How does a small protein hold on to a site that is partly oily loop and partly charged helix? Nonpolar side chains favor being covered, while any backbone group or charge taken out of water needs a new partner. Our target, a DUF3577 domain-containing protein from Pseudomonadota, poses that problem.

The target sequence: MSESKFYDLHVTGLGYLNRVRLVKPRKGDEFLACSISALRGEWSADGSIKPDYTRFDVRVYGQEAIKAIEMLKPHGDEKRKIMIQFKLGDVYPEVFSYEKDTQYHKKGDTGVMIKGRLLKIAKAWVDGSPVMLPTLASDEEALAAAGGE

The starting binder, a 79-residue miniprotein: NKDEYTLKAIAKKEKNGWTYMTMQFNYKDGTYNIDVLARKNEDGELEFGFVASSSSKDVFKAIKAAMKDIKELVEKALQ

This is the structural model for those sequences.
């Protein structure tokens, strides 16, 4: 089994995870995909400045990221807010036309979606509470042993 | 330096192929809930994660240090 290599075009940030889904393309294998509404712009502690967002639509890449997303998906299905600290790779813009009117766009307007690969979730929160993402049993035993540090 | 704690499972339910558990974690002066989500994968390996009821880094670190005990309770719940 040969390992795929990608250039190091990476994006890291903080954003809301949604639209976790299994994609079944006409050609090729099924893959796990999700959307990330990444926070950008000026931040305010009291919420008086609303953040701007950059939306990503990404393929989940690698076993660790897949397991993390699979563990997080049930929380989203229960309508809880999921925030992640992410690392993306191989990002590129995709141009599309809006198929119908939305709150901010008219049918036929041009939109841009940033596509790529979700490589890693470093941290996650569900409704503001921190999450321990899934680990293998051997990793859990190593973490428990290191806990006596 | 290990801090003393107690841990026990207080609730369990199954939904959509996942086991949801609530564990009570007593640490220092506080009592915290841990919401655990767990399953066995196709290879029979335990996969689980949890959400702490506290945003305190000290409490979250203590819960992570209790991983062996948390795993044992999860294993009992999954049989």
């Amino acid at each position: 089994m040969s390992e795929s290599k990608f250039y190091d075009l990476h994006v890291t940030g903080l954003g809301y995870l949604n639209r976790v889904r299994l994609v079944k393309p006409r050609k090729g294998d099924e893959f796990l995909a999700c959307s990330i509404s990444a926070l950008r712009g000026e931040w305010s502690a009291d919420g008086s400045i609303k953040p701007d967002y950059t939306r990503f639509d990404v393929r989940v890449y690698g076993q660790e990221a897949i397991k993390a997303i699979e563990m997080l998906k049930p929380h989203g299905d229960e309508k809880r807010k999921i925030m992640i600290q992410f690392k993306l790779g191989d990002v590129y813009p995709e141009v599309f036309s809006y198929e119908k009117d939305t709150q901010y766009h008219k049918k036929g307007d041009t939109g841009v979606m940033i596509k790529g690969r979700l490589l890693k979730i470093a941290k996650a929160w569900v409704d503001g509470s921190p999450v321990m993402l899934p680990t293998l049993a051997s990793d859990e035993e190593a973490l428990a042993a290191a806990g006596g540090e | 330096n290990k801090d003393e704690y107690t841990l026990k499972a207080i609730a369990k339910k199954e939904k959509n192929g996942w086991t949801y558990m609530t564990m009570q974690f007593n640490y220092k002066d506080g009592t915290y809930n841990i919401d655990v989500l767990a399953r066995k994968n196709e290879d029979g390996e335990l996969e689980f994660g949890f959400v702490a009821s506290s945003s305190s880094k000290d409490v979250f670190k203590a819960i992570k240090a209790a991983m062996k005990d948390i795993k044992e309770l999860v294993e009992k719940a999954l049989q």

All structures and outcomes here are computed rather than measured, so real binding may differ. Every replacement is made in the binder, and each trial builds on the running best.

## Trial 1: positions 46 and 47

Would you expect L46M with E47L to help this binder engage the target? No, the pair is predicted to hinder engagement. On the binder's fourth strand, L46 only grazes target T135 and A137, while E47 forms a salt bridge with target K67. The variant has no reliable placement. Leucine cannot pair with a charge, which may matter, but either replacement could be responsible.

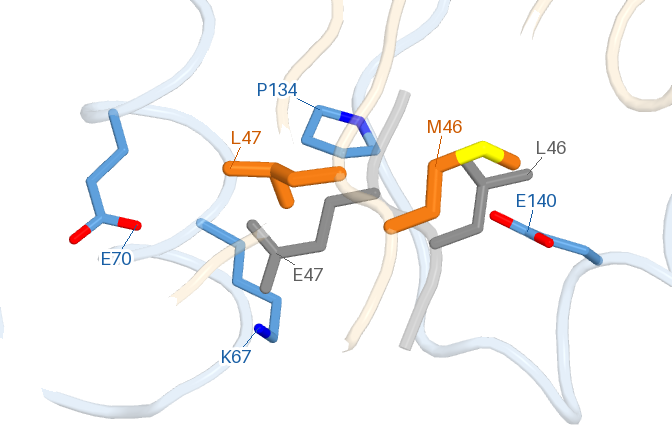
L46M and E47L near target K67, E70, P134 and E140, with old side chains gray, new ones orange and target residues blue. In every panel, a dashed line is a polar contact in that particular model; the text goes by what most predictions agree on, which may be fewer bonds.

## Trial 2: positions 51 and 60

Compared with the running best, does V51A with F60D improve binding? No, predicted binding declines. Strand residue V51 rests against target V126, and F60, on the binder's helix, covers target P130, V131 and M132. No dependable pose remains, perhaps because both replacements withdraw nonpolar surface.

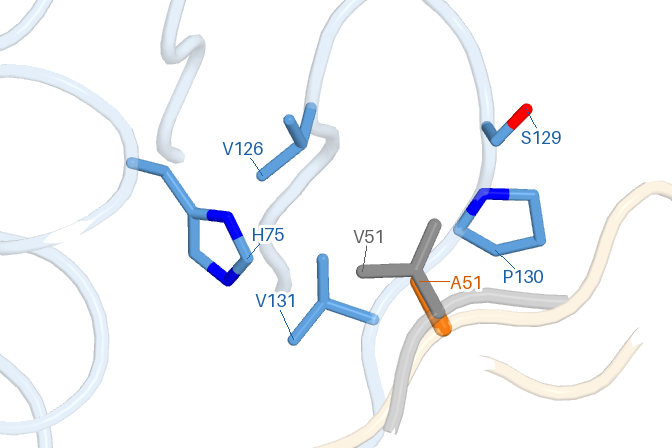
V51A overlaid on the earlier pose, near target H75, V126 and V131.

## Trial 3: position 60

Does binding rise after F60E alone? No, it is predicted to fall. The ring that lay over target P130 through M132 becomes a carboxylate, and the model cannot place the binder with confidence. Those nonpolar side chains probably offer a charge nothing in exchange for its water.

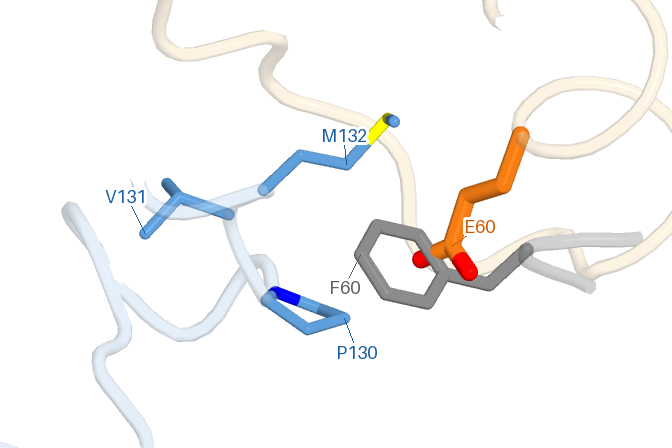
F60E beside target P130, V131 and M132.

## Trial 4: position 60

What, then, is the effect of F60L? It is unfavorable: predicted binding suffers and the pose becomes uncertain. Leucine keeps the oily character but is smaller than phenylalanine. In this particular design, it may cover too little of target P130, V131 and M132.

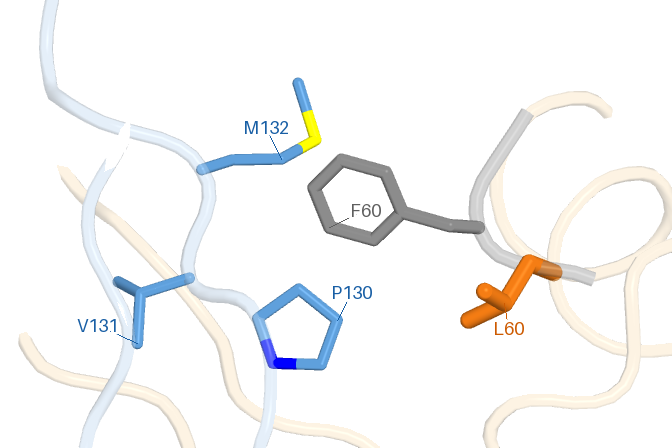
F60L beside target P130, V131 and M132.

## Trial 5: positions 45 and 52

What happens if we go with E45I and A52P? Modelled binding gets weaker. Both sit on the fourth strand, where E45 merely brushes target L136 and the backbone of A52 hydrogen-bonds to target S129 and P130. No clear pose emerges. Proline lacks an amide hydrogen and distorts strands, making it the likelier, though unproven, cause.

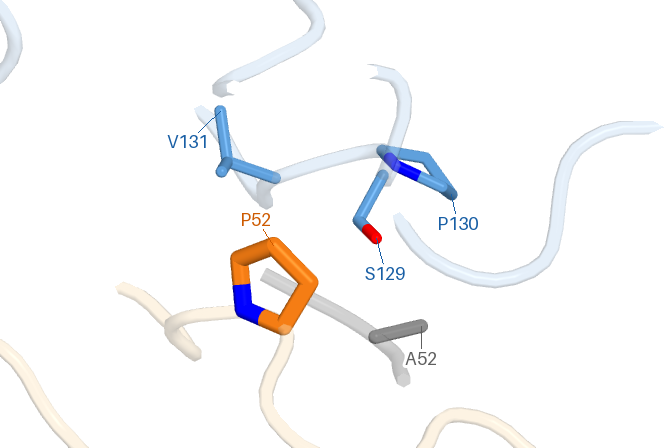
A52P near target S129, P130 and V131.

## Trial 6: positions 39 and 52

Is R39E with A52D harmful or helpful? Harmful, the prediction suggests, and the binder's position is left unresolved. R39, on the third strand, forms a salt bridge with target E70, so glutamate could turn attraction into repulsion. Aspartate also brings a charge to where A52 meets the target backbone. We cannot separate these effects.

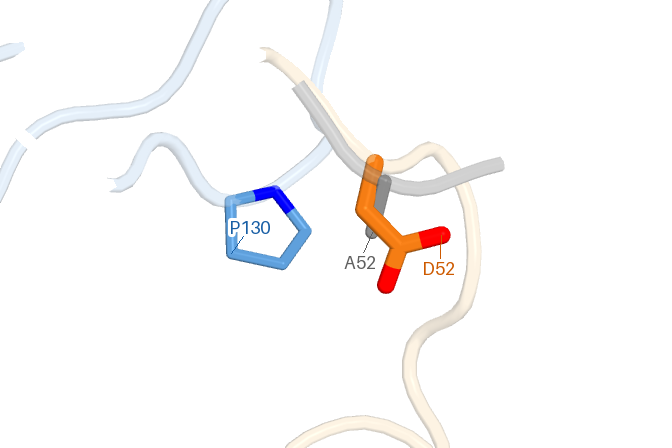
A52D overlaid on the earlier pose, beside target P130.

## Trial 7: position 50

Should F50E help the binder engage the target? No, it is expected to hinder engagement. F50, on the fourth strand, pairs its backbone with that of target M132 and lies against the same residue. Glutamate could in principle keep the backbone bond, yet no trustworthy pose survives, so the nonpolar ring probably matters.

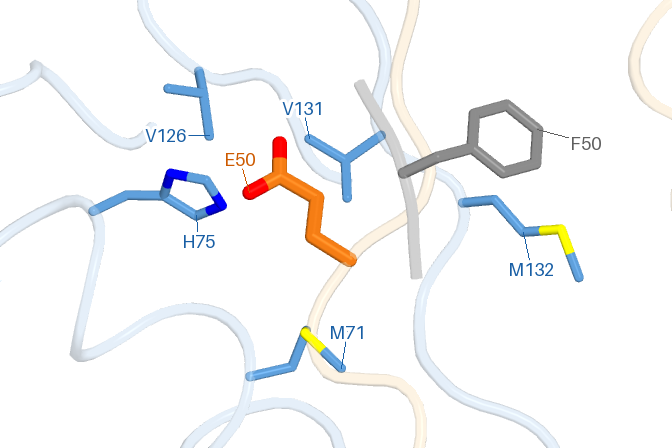
F50E overlaid on the earlier pose, among target M71, H75, V131 and M132.

## Trial 8: positions 18 and 50

Does the version with W18F and F50L improve on the running best? No, computed binding declines. W18, on the second strand, leans on target E70 and M71, and F50 on target M132. Both side chains stay nonpolar but shrink, and the pose is ill defined. Lost surface at either position could explain it.

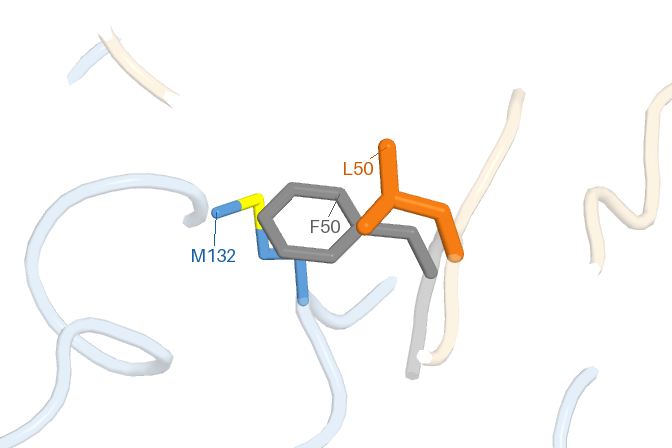
F50L beside target M132.

## Trial 9: positions 37 and 52

Does binding rise after L37M and A52S? Yes, predicted binding rises sharply. On the third strand, L37 touches target M71 and P74, whereas M37 reaches target E70, M71 and P134. S52 keeps the backbone hydrogen bond to target S129 but loses the one to P130, and binder W18 gains a hydrogen bond to target E70.

Flexible methionine may fit better between the target's helix and loop, although serine could share the credit. Both replacements are carried forward in the running best.

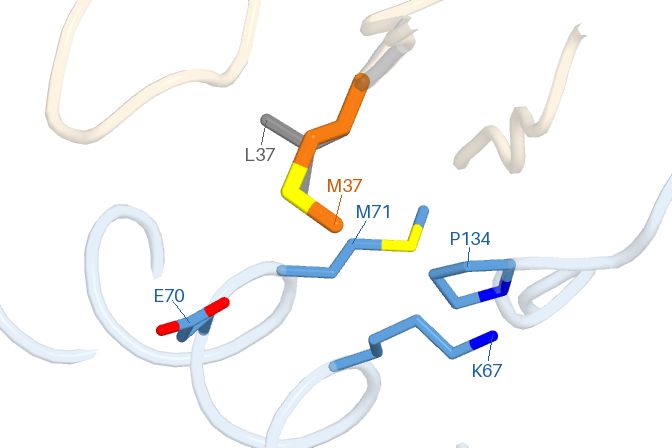
L37M near target K67, E70, M71 and P134, with the old binder overlaid on the new pose.

## Trial 10: positions 37 and 50

How would you characterize M37V with F50R? Strongly unfavorable: predicted binding suffers greatly, with no credible pose. Valine is probably too short to span target E70, M71 and P134 as M37 does, and arginine puts a charge where F50 meets target M132. Either might be enough.

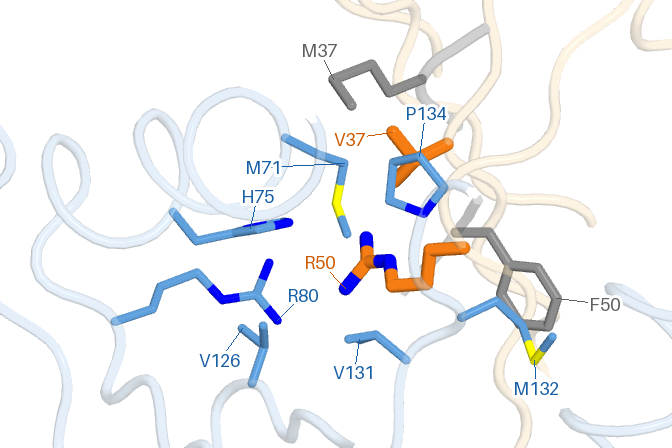
M37V and F50R near target M71, R80, M132 and P134.

## Trial 11: positions 18 and 47

What happens with W18H and E47W? Modelled binding gets much weaker, and no firm placement is found. W18 now touches target K67 and hydrogen-bonds to E70, while binder E47 forms its salt bridge with target K67 and contacts T135 and L136. Histidine offers less surface and tryptophan no charge, so both may loosen the hold on this target helix.

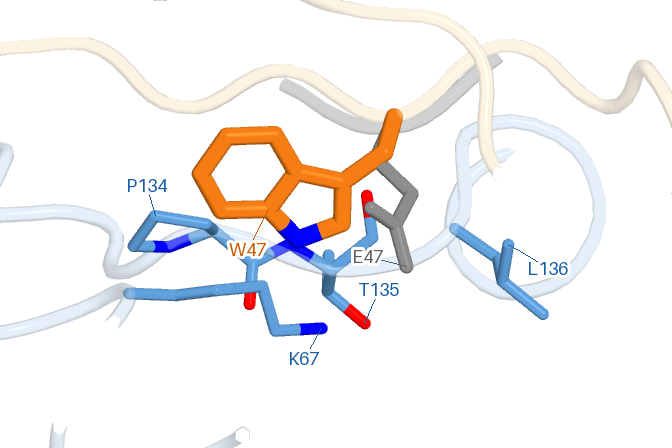
E47W overlaid on the earlier pose, near target K67, P134, T135 and L136.

## Trial 12: position 4

Is E4D harmful or helpful? Helpful, according to the prediction. This binder loop position keeps its charge and makes no lasting contact with the target before or after, so the contacts do not explain the gain. D4 joins the running best.

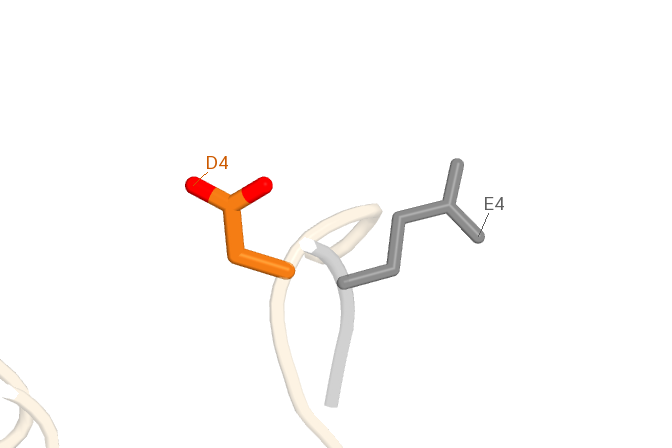
E4D, with no target residue close enough to be drawn.

## Trial 13: position 46

Would you expect L46I to help? Yes, it is predicted to aid engagement. Both L46 and I46 touch target A137 and pair with its backbone, so the differences lie elsewhere. Binder F48 gains contact with target L143, and binder K64 hydrogen-bonds to that residue's backbone. F60 trades target V131 and M132 for G147, and E47 leaves target T135.

Isoleucine branches near the backbone and favors strands, so it may steady this one and shift the fit. I46 is carried forward.

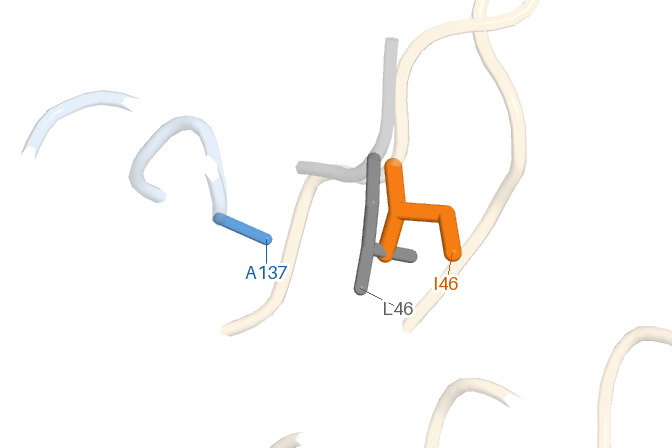
L46I beside target A137.

## Trial 14: position 49

Against the running best, has G49L improved binding? No, predicted binding drops steeply. G49, on the fourth strand, lightly touches target M71, M132, L133 and P134. With leucine, the model finds no convincing pose. Glycine's slight contact probably marks a tight space with no room for a bulky side chain.

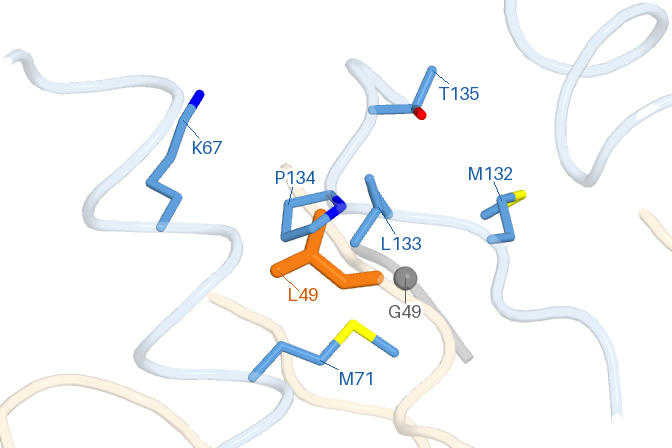
G49L overlaid on the earlier pose, among target M71, M132, L133 and P134.

## Trial 15: positions 46 and 48

Does binding rise after I46K and F48D? No, it is predicted to fall a long way. I46 lies against target A137, and its strand neighbor F48 nestles among target M132, A137 and L143 while pairing with the backbone of T135. The variant cannot be placed reliably, plausibly because charges suit this nonpolar patch poorly, though neither is tested alone.

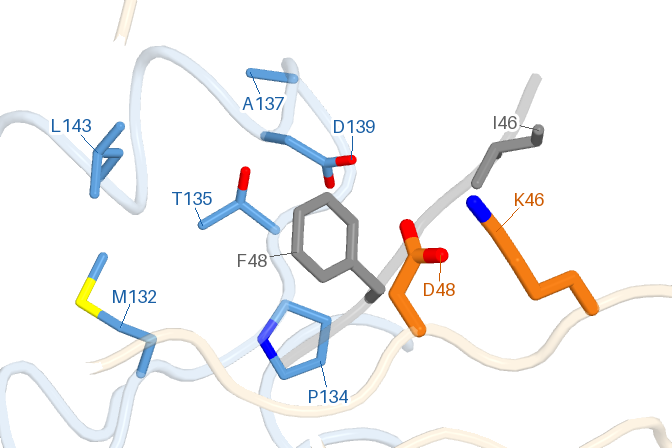
I46K and F48D near target M132, T135, A137 and L143.

## Trial 16: positions 20 and 50

What is the effect of Y20I with F50G? Very unfavorable: computed binding suffers badly and the pose is undetermined. Y20, on the second strand, rests on target P74, which isoleucine may not reach. Glycine removes the ring against target M132 and could also loosen the strand. Both may contribute.

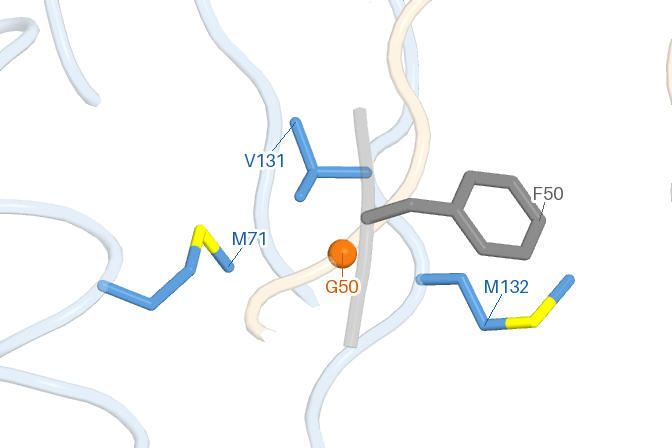
F50G near target M71, V131 and M132.

## Trial 17: positions 50 and 67

What happens if we choose F50Y and M67L? Predicted binding gets far weaker, leaving no secure pose. Tyrosine adds a hydroxyl to the ring beside target M132, where it may lack room or a partner. On the binder's helix, M67 touches target L143, and branched leucine may fit differently. The pairing leaves the cause open.

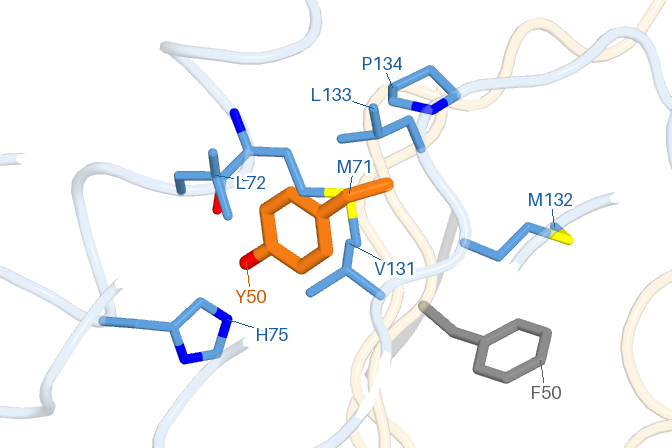
F50Y overlaid on the earlier pose, among target M71, L72, H75 and M132.

## Trial 18: position 64

Is K64A harmful or helpful? Very harmful, by the prediction. From the binder's helix, K64 touches target A144 and hydrogen-bonds to the backbone of L143, A144 and A146. A target helix ends here, and its exposed carbonyls likely welcome a positive charge. Alanine cannot cap them, and no well-defined pose remains.

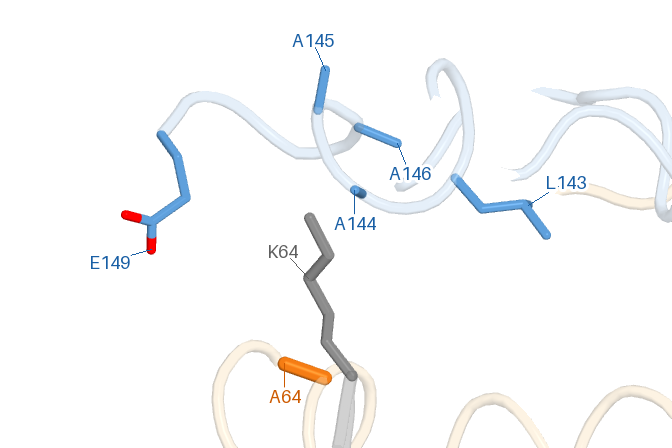
K64A overlaid on the earlier pose, near target L143, A144 and A146.

## Trial 19: positions 54 and 60

Should S54A with F60L help the binder engage the target? Yes, the pair is predicted to help, and it becomes the running best. In a binder loop, A54 keeps the backbone hydrogen bond that S54 makes to target S129. L60 retains target P130 but gives up G147, and binder K64 loses its bond to target L143.

Why does F60L fare differently than in trial 4? By now F60 has left target V131 and M132, so its ring may be dispensable. S54A could also be responsible, and the contacts do not explain the gain.

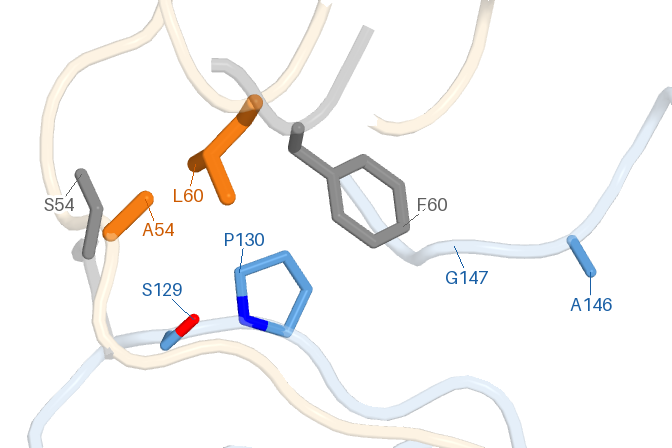
S54A and F60L near target S129, P130, A146 and G147.

## What the target asks of a binder

The overall best carries E4D, L37M, L46I, A52S, S54A and F60L. It is predicted to bind far better than the start, with a confidently modelled interface.

Its sequence: NKDDYTLKAIAKKEKNGWTYMTMQFNYKDGTYNIDVMARKNEDGEIEFGFVSSASSKDVLKAIKAAMKDIKELVEKALQ

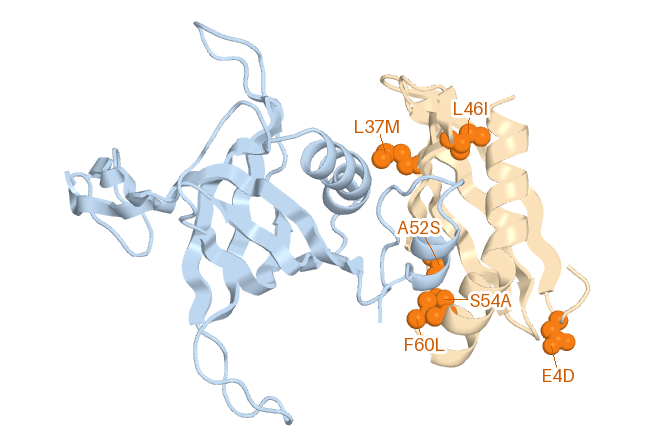
The whole final complex, with the target pale blue, the binder pale orange and side chains that differ from the start as orange spheres.

The predictions favor a binder strand running along the target's loop from S129 to A137, with backbone hydrogen bonds from binder positions 46, 48, 50, 52 and 54. They favor isoleucine at 46, phenylalanine at 48 and 50, glycine at 49 and a small residue such as serine at 52. Nonpolar contact continues with binder V51 against target V126, L60 against target P130, and M67 against target M132 and L143.

Around that core, the favored design sets M37 against target E70 and M71, W18 in a hydrogen bond with target E70, and E47 opposite target K67. Binder K64 caps the target helix near A144, and binder K71 pairs with target E140. Many of these preferences rest on paired replacements or on contacts alone.

The clearest warnings from the predictions come from single replacements: avoid bulk at binder position 49, a negative charge at 50 or 60, and stripping the lysine from 64.